# A minibinder for a DUF4183 domain-containing protein

Target, a DUF4183 domain-containing protein from Bacillales: MKPKAERVSISSVVRYQLMPPYGCPTIFPVQPCPPCPPCPCTPGLLKAETYQFTAFSDGIKNVYTDSDAAGAFSTSGILGPNDVSVTNLFINGILQSPNLYVVQTGVLLLSDVPAKGVPLILQFIKIMS

Starting binder: NNLSYAEMMRELRALQRRYEEQLRDVVEHMRSQGASQDEINFAIEIMARFYEIRRARIIRKYQ

Computed backbone of the complex, before any changes:
């Protein structure tokens, strides 16, 4: 099965006028190239999905798993960094620096223990392409 | 003094027991979620690092 290419011809560089005799390859056509069409992609808003894991500190532990989810305040478990585009941690409403914690699938590891009763919120954002 | 040392050792022992229990739970949970061994080893490394920082803080508190 051959590709059809009907045949046969291209122009890769703008140029030119008189056609060569039959049997010679045409290097440059005599008519101008048409203008390039506009780029068809105008960037629009990308869609994103947002997920939330919420837990409440017991004042003791610095390790959280999916079983710690406050279900009424959570839309997901703990999502891994390879499954989402952005991960943010809020402790008592305060955004945490990334060097203070580690997230892996199903687990949140904190460098310190939050005060008893404060909410921990992991926000995950998945940017769709 | 002996009361301060006893209080420090109580805190260190409690921290160690929690750490050992949490380590077991994390590994078991991560395996149940299909985590790779590399992901599990990384979590273990981080937990050990955070444990040592917290242990050192307890020791300094009683110095």
């Amino acid at each position: 099965m051959k590709p059809k290419a009907e045949r046969v011809s291209i122009s890769s560089v703008v140029r030119y006028q008189l056609m060569p005799p039959y049997g010679c390859p045409t290097i440059f056509p005599v008519q101008p190239c048409p203008p390039c069409p506009p780029c068809p992609c105008t960037p629009g808003l990308l869609k994103a999905e947002t997920y939330q894991f919420t837990a409440f500190s017991d004042g003791i532990k610095n390790v959280y798993t999916d079983s710690d989810a406050a279900g009424a305040f959570s839309t997901s478990g703990i999502l891994g960094p390879n499954d989402v585009s952005v991960t943010n941690l809020f402790i008592n409403g305060i955004l945490q620096s990334p060097n203070l914690y580690v997230v892996q699938t199903g687990v949140l590891l904190l460098s310190d223990v939050p005060a008893k009763g404060v909410p921990l919120i992991l926000q995950f954002i998945k940017i769709m392409s | 003094n002996n009361l301060s040392y006893a209080e420090m050792m109580r805190e260190l022992r409690a921290l160690q027991r929690r750490y050992e229990e949490q380590l077991r739970d994390v590994v078991e949970h991560m395996r149940s979620q299909g985590a790779s061994q590399d992901e599990i080893n990384f979590a273990i490394e981080i937990m050990a690092r955070f444990y040592e920082i917290r242990r050192a803080r307890i020791i300094r508190k009683y110095q």

The site centres on the target's strand residues V63, V102, V107 and L109, a hydrophobic surface bordered by polar residues such as N62, D66, Q104 and D112. The starting binder meets it with R18, Q22, V26, H29 and M30 from helix 1, and F42, I46, M47, F50, R54 and R57 from helix 2.

Nothing here is measured in a lab: every structure and every effect comes from a computer prediction. Each design adds substitutions to the best design so far, initially the starting binder, and is compared with it.

## Helix 1 and the polar border

Design 1. Is H29->Q good or bad for binding?

Result: Bad, by prediction. The binder's H29 rests against target T65, D66 and G106, hydrogen bonding to D66 and the G106 backbone. Glutamine stays against T65 and G106 but makes neither bond. Binder Q33 picks up a bond to D66, apparently too little to compensate.

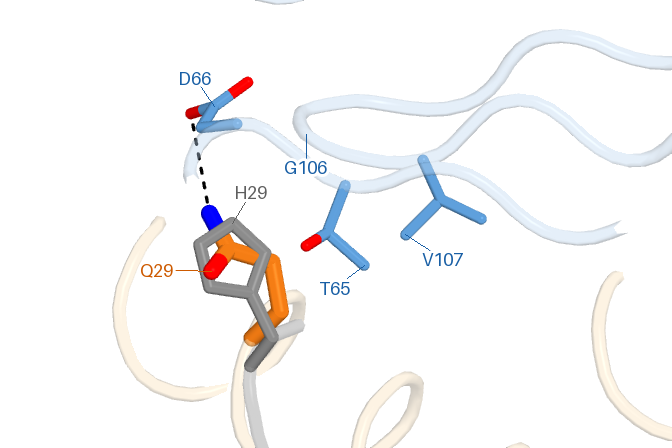
H29->Q beside target T65, D66 and G106, with the old side chain gray, the new one orange and target residues blue. Here and below, any dashes link polar atoms that lie close in one sampled model; only those that persist from model to model count as bonds in the text.

Design 2. Is H29->I + I46->L harmful or helpful to the complex?

Result: Predicted to be very harmful. The binder can no longer be placed reliably, so its new contacts are unknown. Isoleucine cannot supply histidine's hydrogen bonds, and leucine reshapes the side chain that meets target V102 and L109. Either could be responsible.

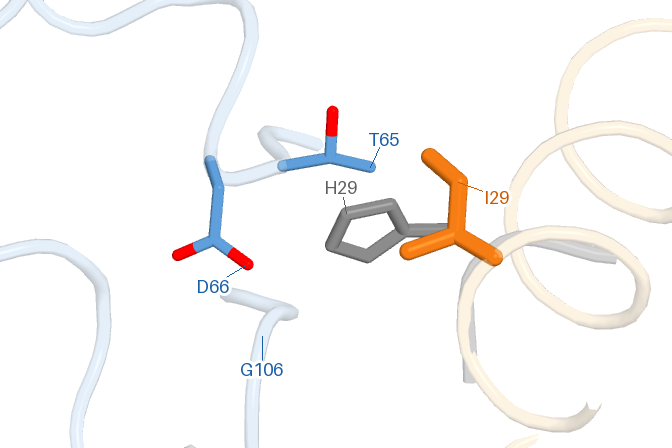
H29->I laid onto the earlier design's pose, near target T65, D66 and G106.

Design 3. Does binding get worse or better with E39->D?

Result: Most likely neither, as computed. Binder E39 only grazes target N82 and Q104, and the shorter aspartate, with the same charge, still grazes Q104. The starting binder remains the best design so far.

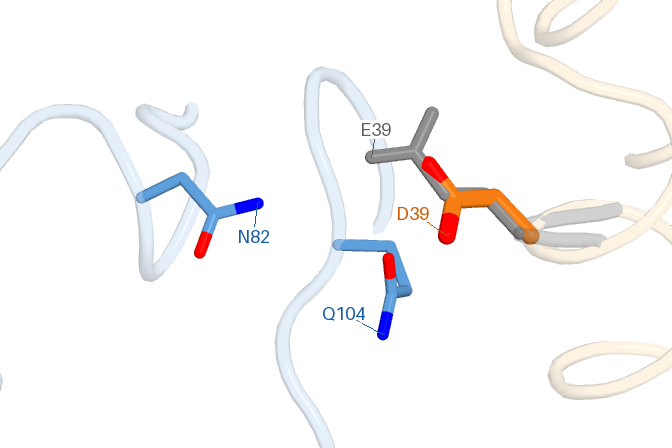
E39->D near target N82 and Q104.

Design 4. Does Q22->V + Q33->H enhance binding?

Result: No, it greatly reduces predicted binding. V22 keeps the contact with target V63, and H33 settles against target T105, which Q33 only brushed. However, the binder shifts: its V26 leaves target V107, and its H29 trades target T65 and the D66 bond for V107 and a bond to the T105 backbone. Neither substitution can be blamed alone.

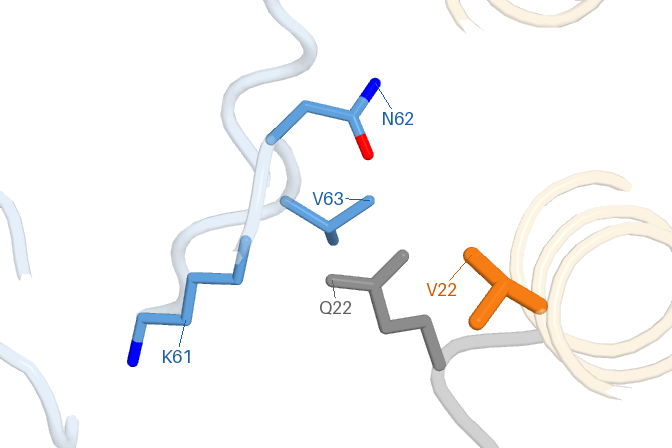
Q22->V beside target K61, N62 and V63.

## Positions on and around the target's strands

Design 5. Is F50->Q a gain, a loss or neutral for binding?

Result: A large predicted loss. Binder F50 lies across target L109, L110 and S111, and with glutamine no dependable bound arrangement emerges. A flexible polar amide probably cannot replace the ring's broad nonpolar surface.

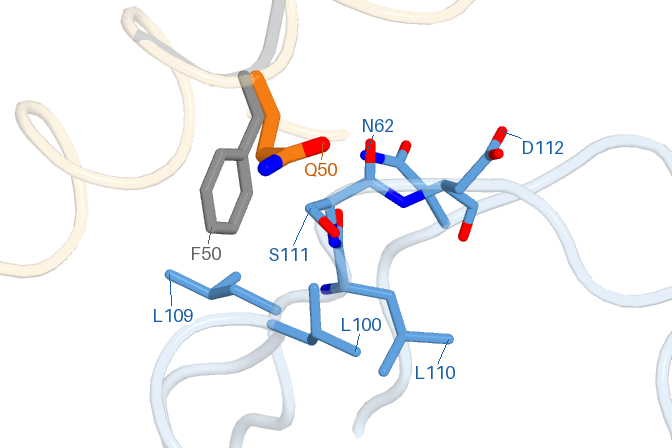
F50->Q laid onto the earlier design's pose, near target L109, L110 and S111.

Design 6. Is H29->Y good or bad for binding?

Result: Good, as predicted by the modelling. Tyrosine keeps the contacts with target T65, D66 and G106 and the bond to D66, though not the G106 backbone bond. Binder M30 leaves target Q104, while binder Q22 now touches target K61 and bonds to N62's side chain and backbone. The longer ring may seat helix 1 more favorably. H29->Y is carried forward.

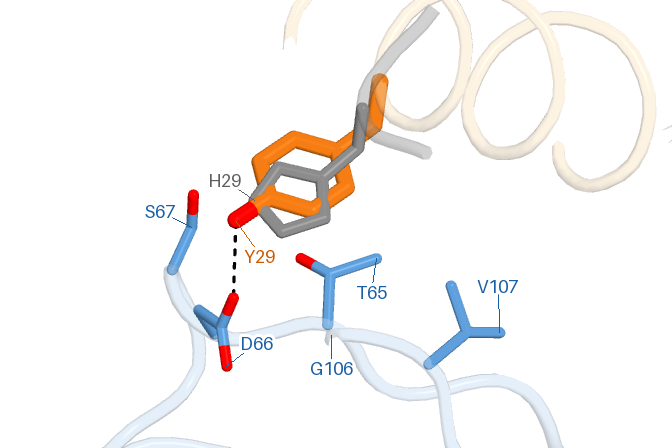
H29->Y beside target T65, D66, S67 and G106.

Design 7. Is N41->D harmful or helpful to the complex?

Result: Neither; it is computed to be roughly neutral. Binder position 41 has no lasting contact with the target as either residue, which probably explains why the added charge matters little. It is not kept.

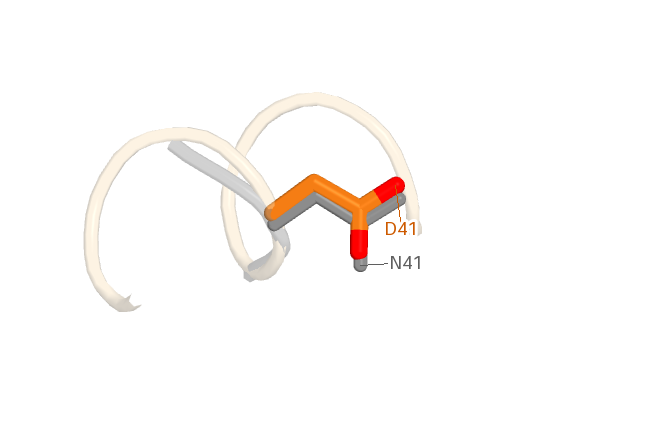
N41->D, with no target residue close enough to be drawn.

Design 8. Does binding get worse or better with V26->W + I46->F?

Result: Far worse, the prediction says. Binder V26 fits against target V63 and V107, and binder I46 against target V102 and L109. Large rings here may overfill the space over the strands, but the variant's placement is too uncertain to show this.

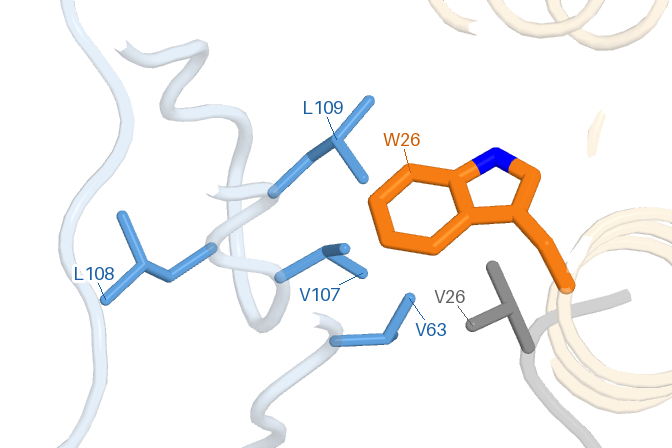
V26->W near target V63, V107 and L109.

## The contact with target D66

Design 9. Does Y29->L + I46->L enhance binding?

Result: No, modelled binding falls sharply, and no trustworthy complex is found. Leucine at 29 has no group to bond with target D66, while leucine at 46 moves the branch point of a side chain facing target V102 and L109. This design cannot separate the two effects.

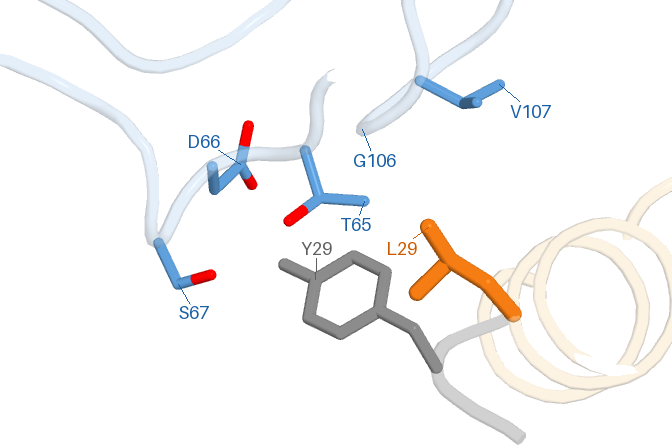
Y29->L near target T65, D66 and G106.

Design 10. Is Y29->T a gain, a loss or neutral?

Result: A large loss in computed binding. Threonine touches target T65, G106 and V107, but not D66. Binder Q22 loses its hold on target K61 and N62, and new contacts from binder M30 and Q33, including a Q33 bond to D66, do not make up for it. A hydroxyl seems insufficient without the ring's reach.

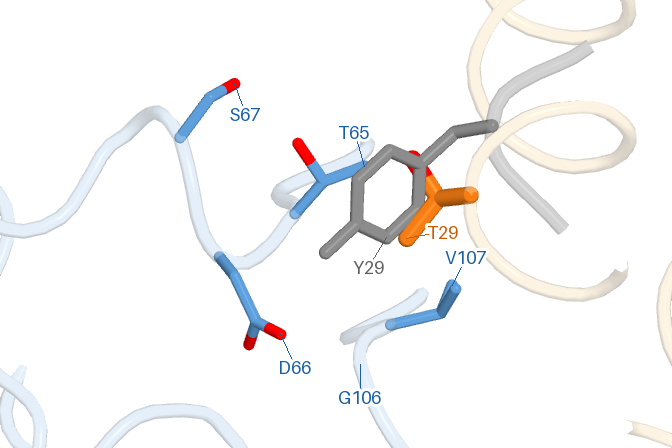
Y29->T beside target T65, D66, G106 and V107.

Design 11. Is Y29->S + R54->K good or bad for binding?

Result: Very bad, according to the prediction. Serine retains only target T65, and binder Q22 again loses target K61 and N62, although binder Q33, A35 and E39 find new contacts. Lysine preserves R54's hydrogen bond to N62, so serine is the likelier cause, though it is not tested alone.

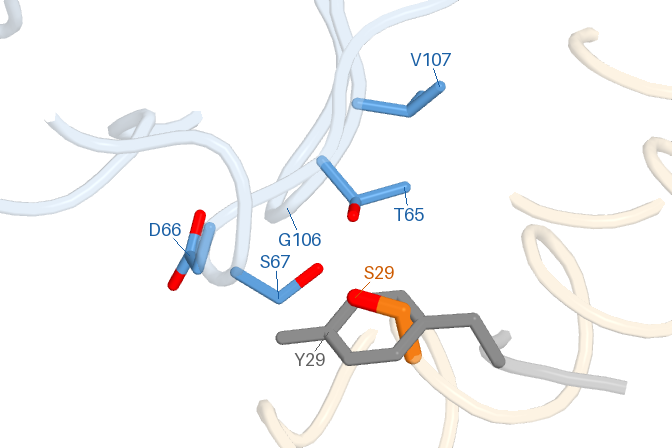
Y29->S beside target T65, D66 and G106.

Design 12. Is Y29->L + A43->S harmful or helpful to the complex?

Result: Harmful, as modelled. Leucine keeps only target T65, and binder Q22 loses the same contacts, while binder M30 regains target Q104. Position 43 skims target Q104 and L109 before and after. The drop is smaller than with Y29->L + I46->L, suggesting that I46->L has its own cost, unless A43->S softens the loss.

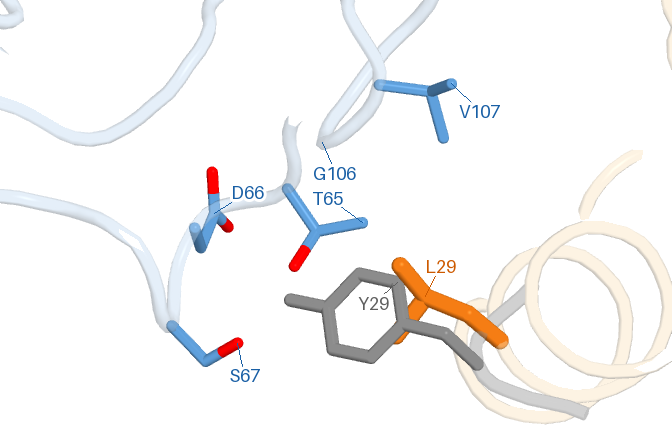
Y29->L beside target T65, D66, G106 and V107.

## Helix 2 along target L109 and D112

Design 13. Does binding get worse or better with M47->L + F50->V?

Result: It is expected to get far worse. In the best design so far, M47 touches target V63 and L109, and F50 spans target Y101, L109, L110 and S111. The variant has no reliable placement. Valine is hydrophobic but probably too small to cover that surface, and M47->L may contribute too.

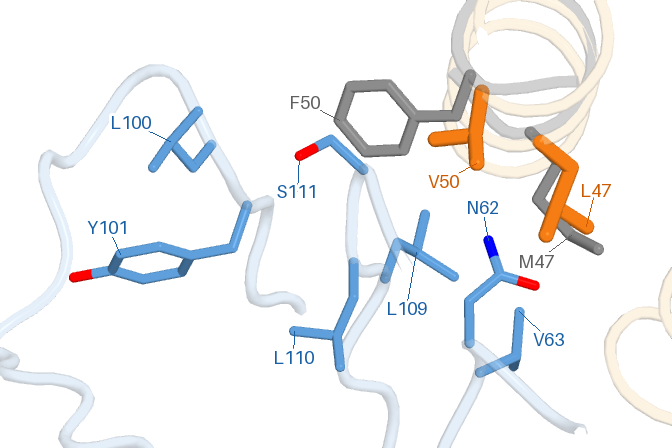
M47->L + F50->V near target V63, Y101, L109, L110 and S111.

Design 14. Does I46->F + M47->V enhance binding?

Result: No, it strongly reduces predicted binding and leaves the binder's position unresolved. Both original side chains meet target L109. Phenylalanine adds bulk at 46, while valine shortens 47 and suits a helix less well. Both designs containing I46->F fare poorly, which fits crowding without proving it.

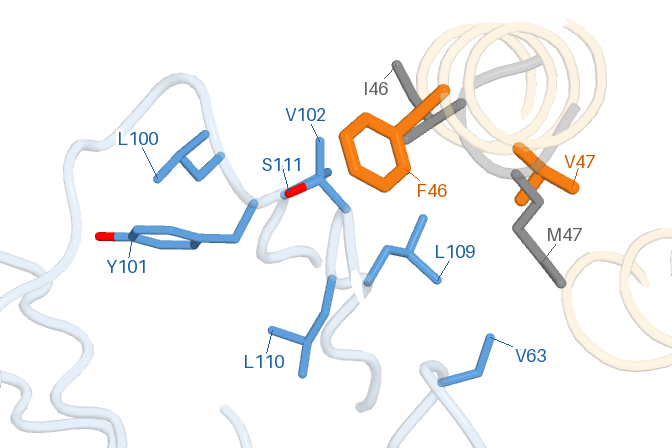
I46->F + M47->V near target V63, V102 and L109.

Design 15. Is E39->D + M47->H a gain, a loss or neutral?

Result: A predicted gain. H47 keeps target V63 but gives up L109. D39 forms a backbone hydrogen bond with target Q104, which E39 only grazed, and binder Q22 adds a bond to the target's V63 backbone. E39->D alone is neutral in the starting binder, which points toward M47->H, but the new bond at 39 leaves room for a joint effect. Both are carried forward.

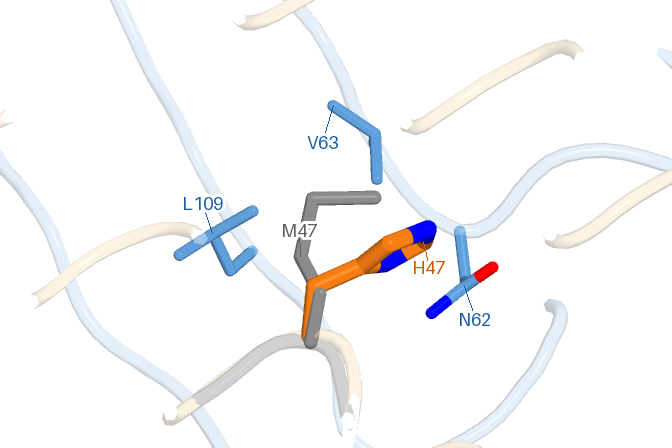
M47->H beside target N62, V63 and L109.

Design 16. Is I53->M + R57->K good or bad for binding?

Result: Neither good nor bad, by prediction. Binder position 53 makes no persistent target contact either way, and lysine maintains arginine's salt bridge with target D112, suggesting that positive charge suffices there. Binder Q22 loses a bond to target N62 at little apparent cost. Neither substitution is kept.

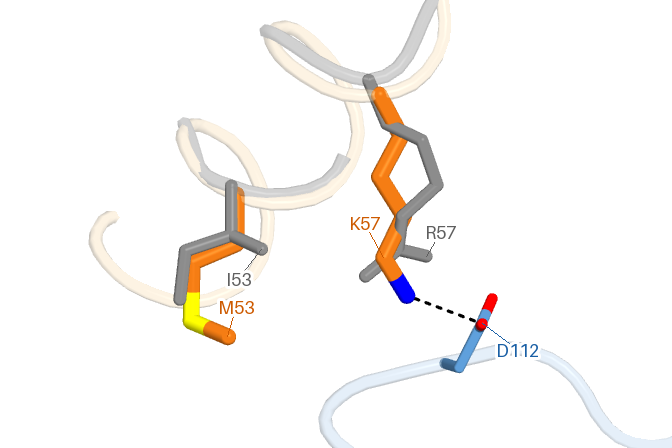
I53->M + R57->K, shown with target D112.

## The target's stretch from I60 to V63

Design 17. Is R18->H + E28->A harmful or helpful to the complex?

Result: Helpful, as computed. Histidine leans on target I60 just as arginine does, and binder position 28 has no stable target contact before or after. The contacts do not explain the gain or show which substitution supplies it. Both are carried forward.

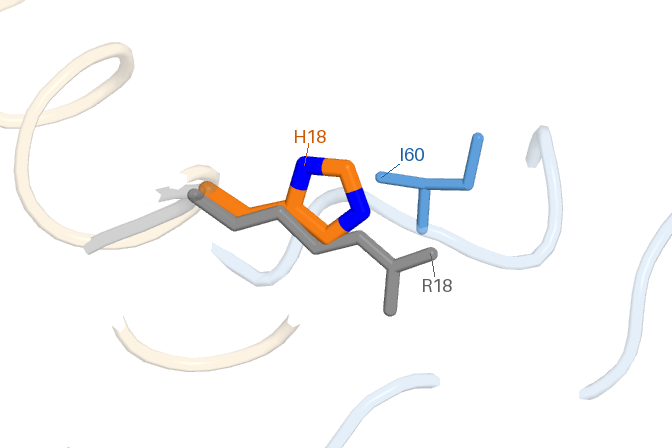
R18->H beside target I60.

Design 18. Does binding get worse or better with Q22->N + I46->V?

Result: Worse, in the prediction. Binder Q22 touches target K61 and V63 and bonds to N62 and the backbones of N62 and V63. Asparagine, one carbon shorter, keeps only the packing against V63, and binder H47 loses V63. V46 still meets target V102 and L109, so lost reach at 22 is a plausible cause, though it is not isolated.

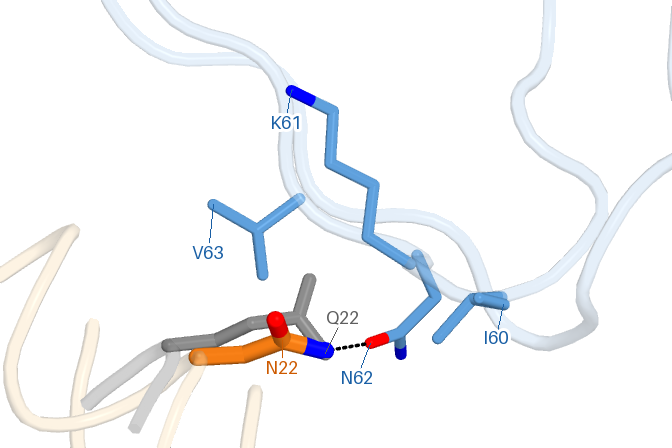
Q22->N beside target K61, N62 and V63.

## The whole interface

The best design overall is design 17, carrying R18->H + E28->A + H29->Y + E39->D + M47->H. It is predicted to bind far better than the starting binder, with a confidently modelled interface.

Final binder: NNLSYAEMMRELRALQRHYEEQLRDVVAYMRSQGASQDDINFAIEIHARFYEIRRARIIRKYQ

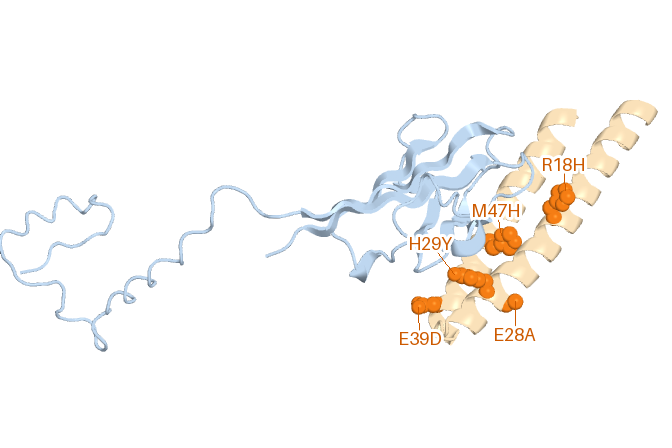
The final complex, with the target pale blue, the binder pale orange and side chains that differ from the start as orange spheres.

Over the target's strands, the predictions favor hydrophobic side chains of matched size: binder V26 against V63 and V107, I46 against V102 and L109, and the broad F50 ring across Y101 and L109 to S111. At binder position 29 they favor an aromatic ring that hydrogen bonds to target D66, tyrosine above histidine.

Around this centre, they favor a glutamine at 22 that reaches the target's N62 and V63 backbone, and the best design retains a hydrogen bond donor at 54 for target N62 and a positive charge at 57 for target D112. The binder's D39 with H47, and H18 with A28, are supported only as pairs.

The predictions argue against removing the ring at 29 or 50. Less certainly, because these substitutions come in pairs, they also argue against shortening 22, putting bulky rings at 26 or 46, or reshaping I46 even with another aliphatic residue.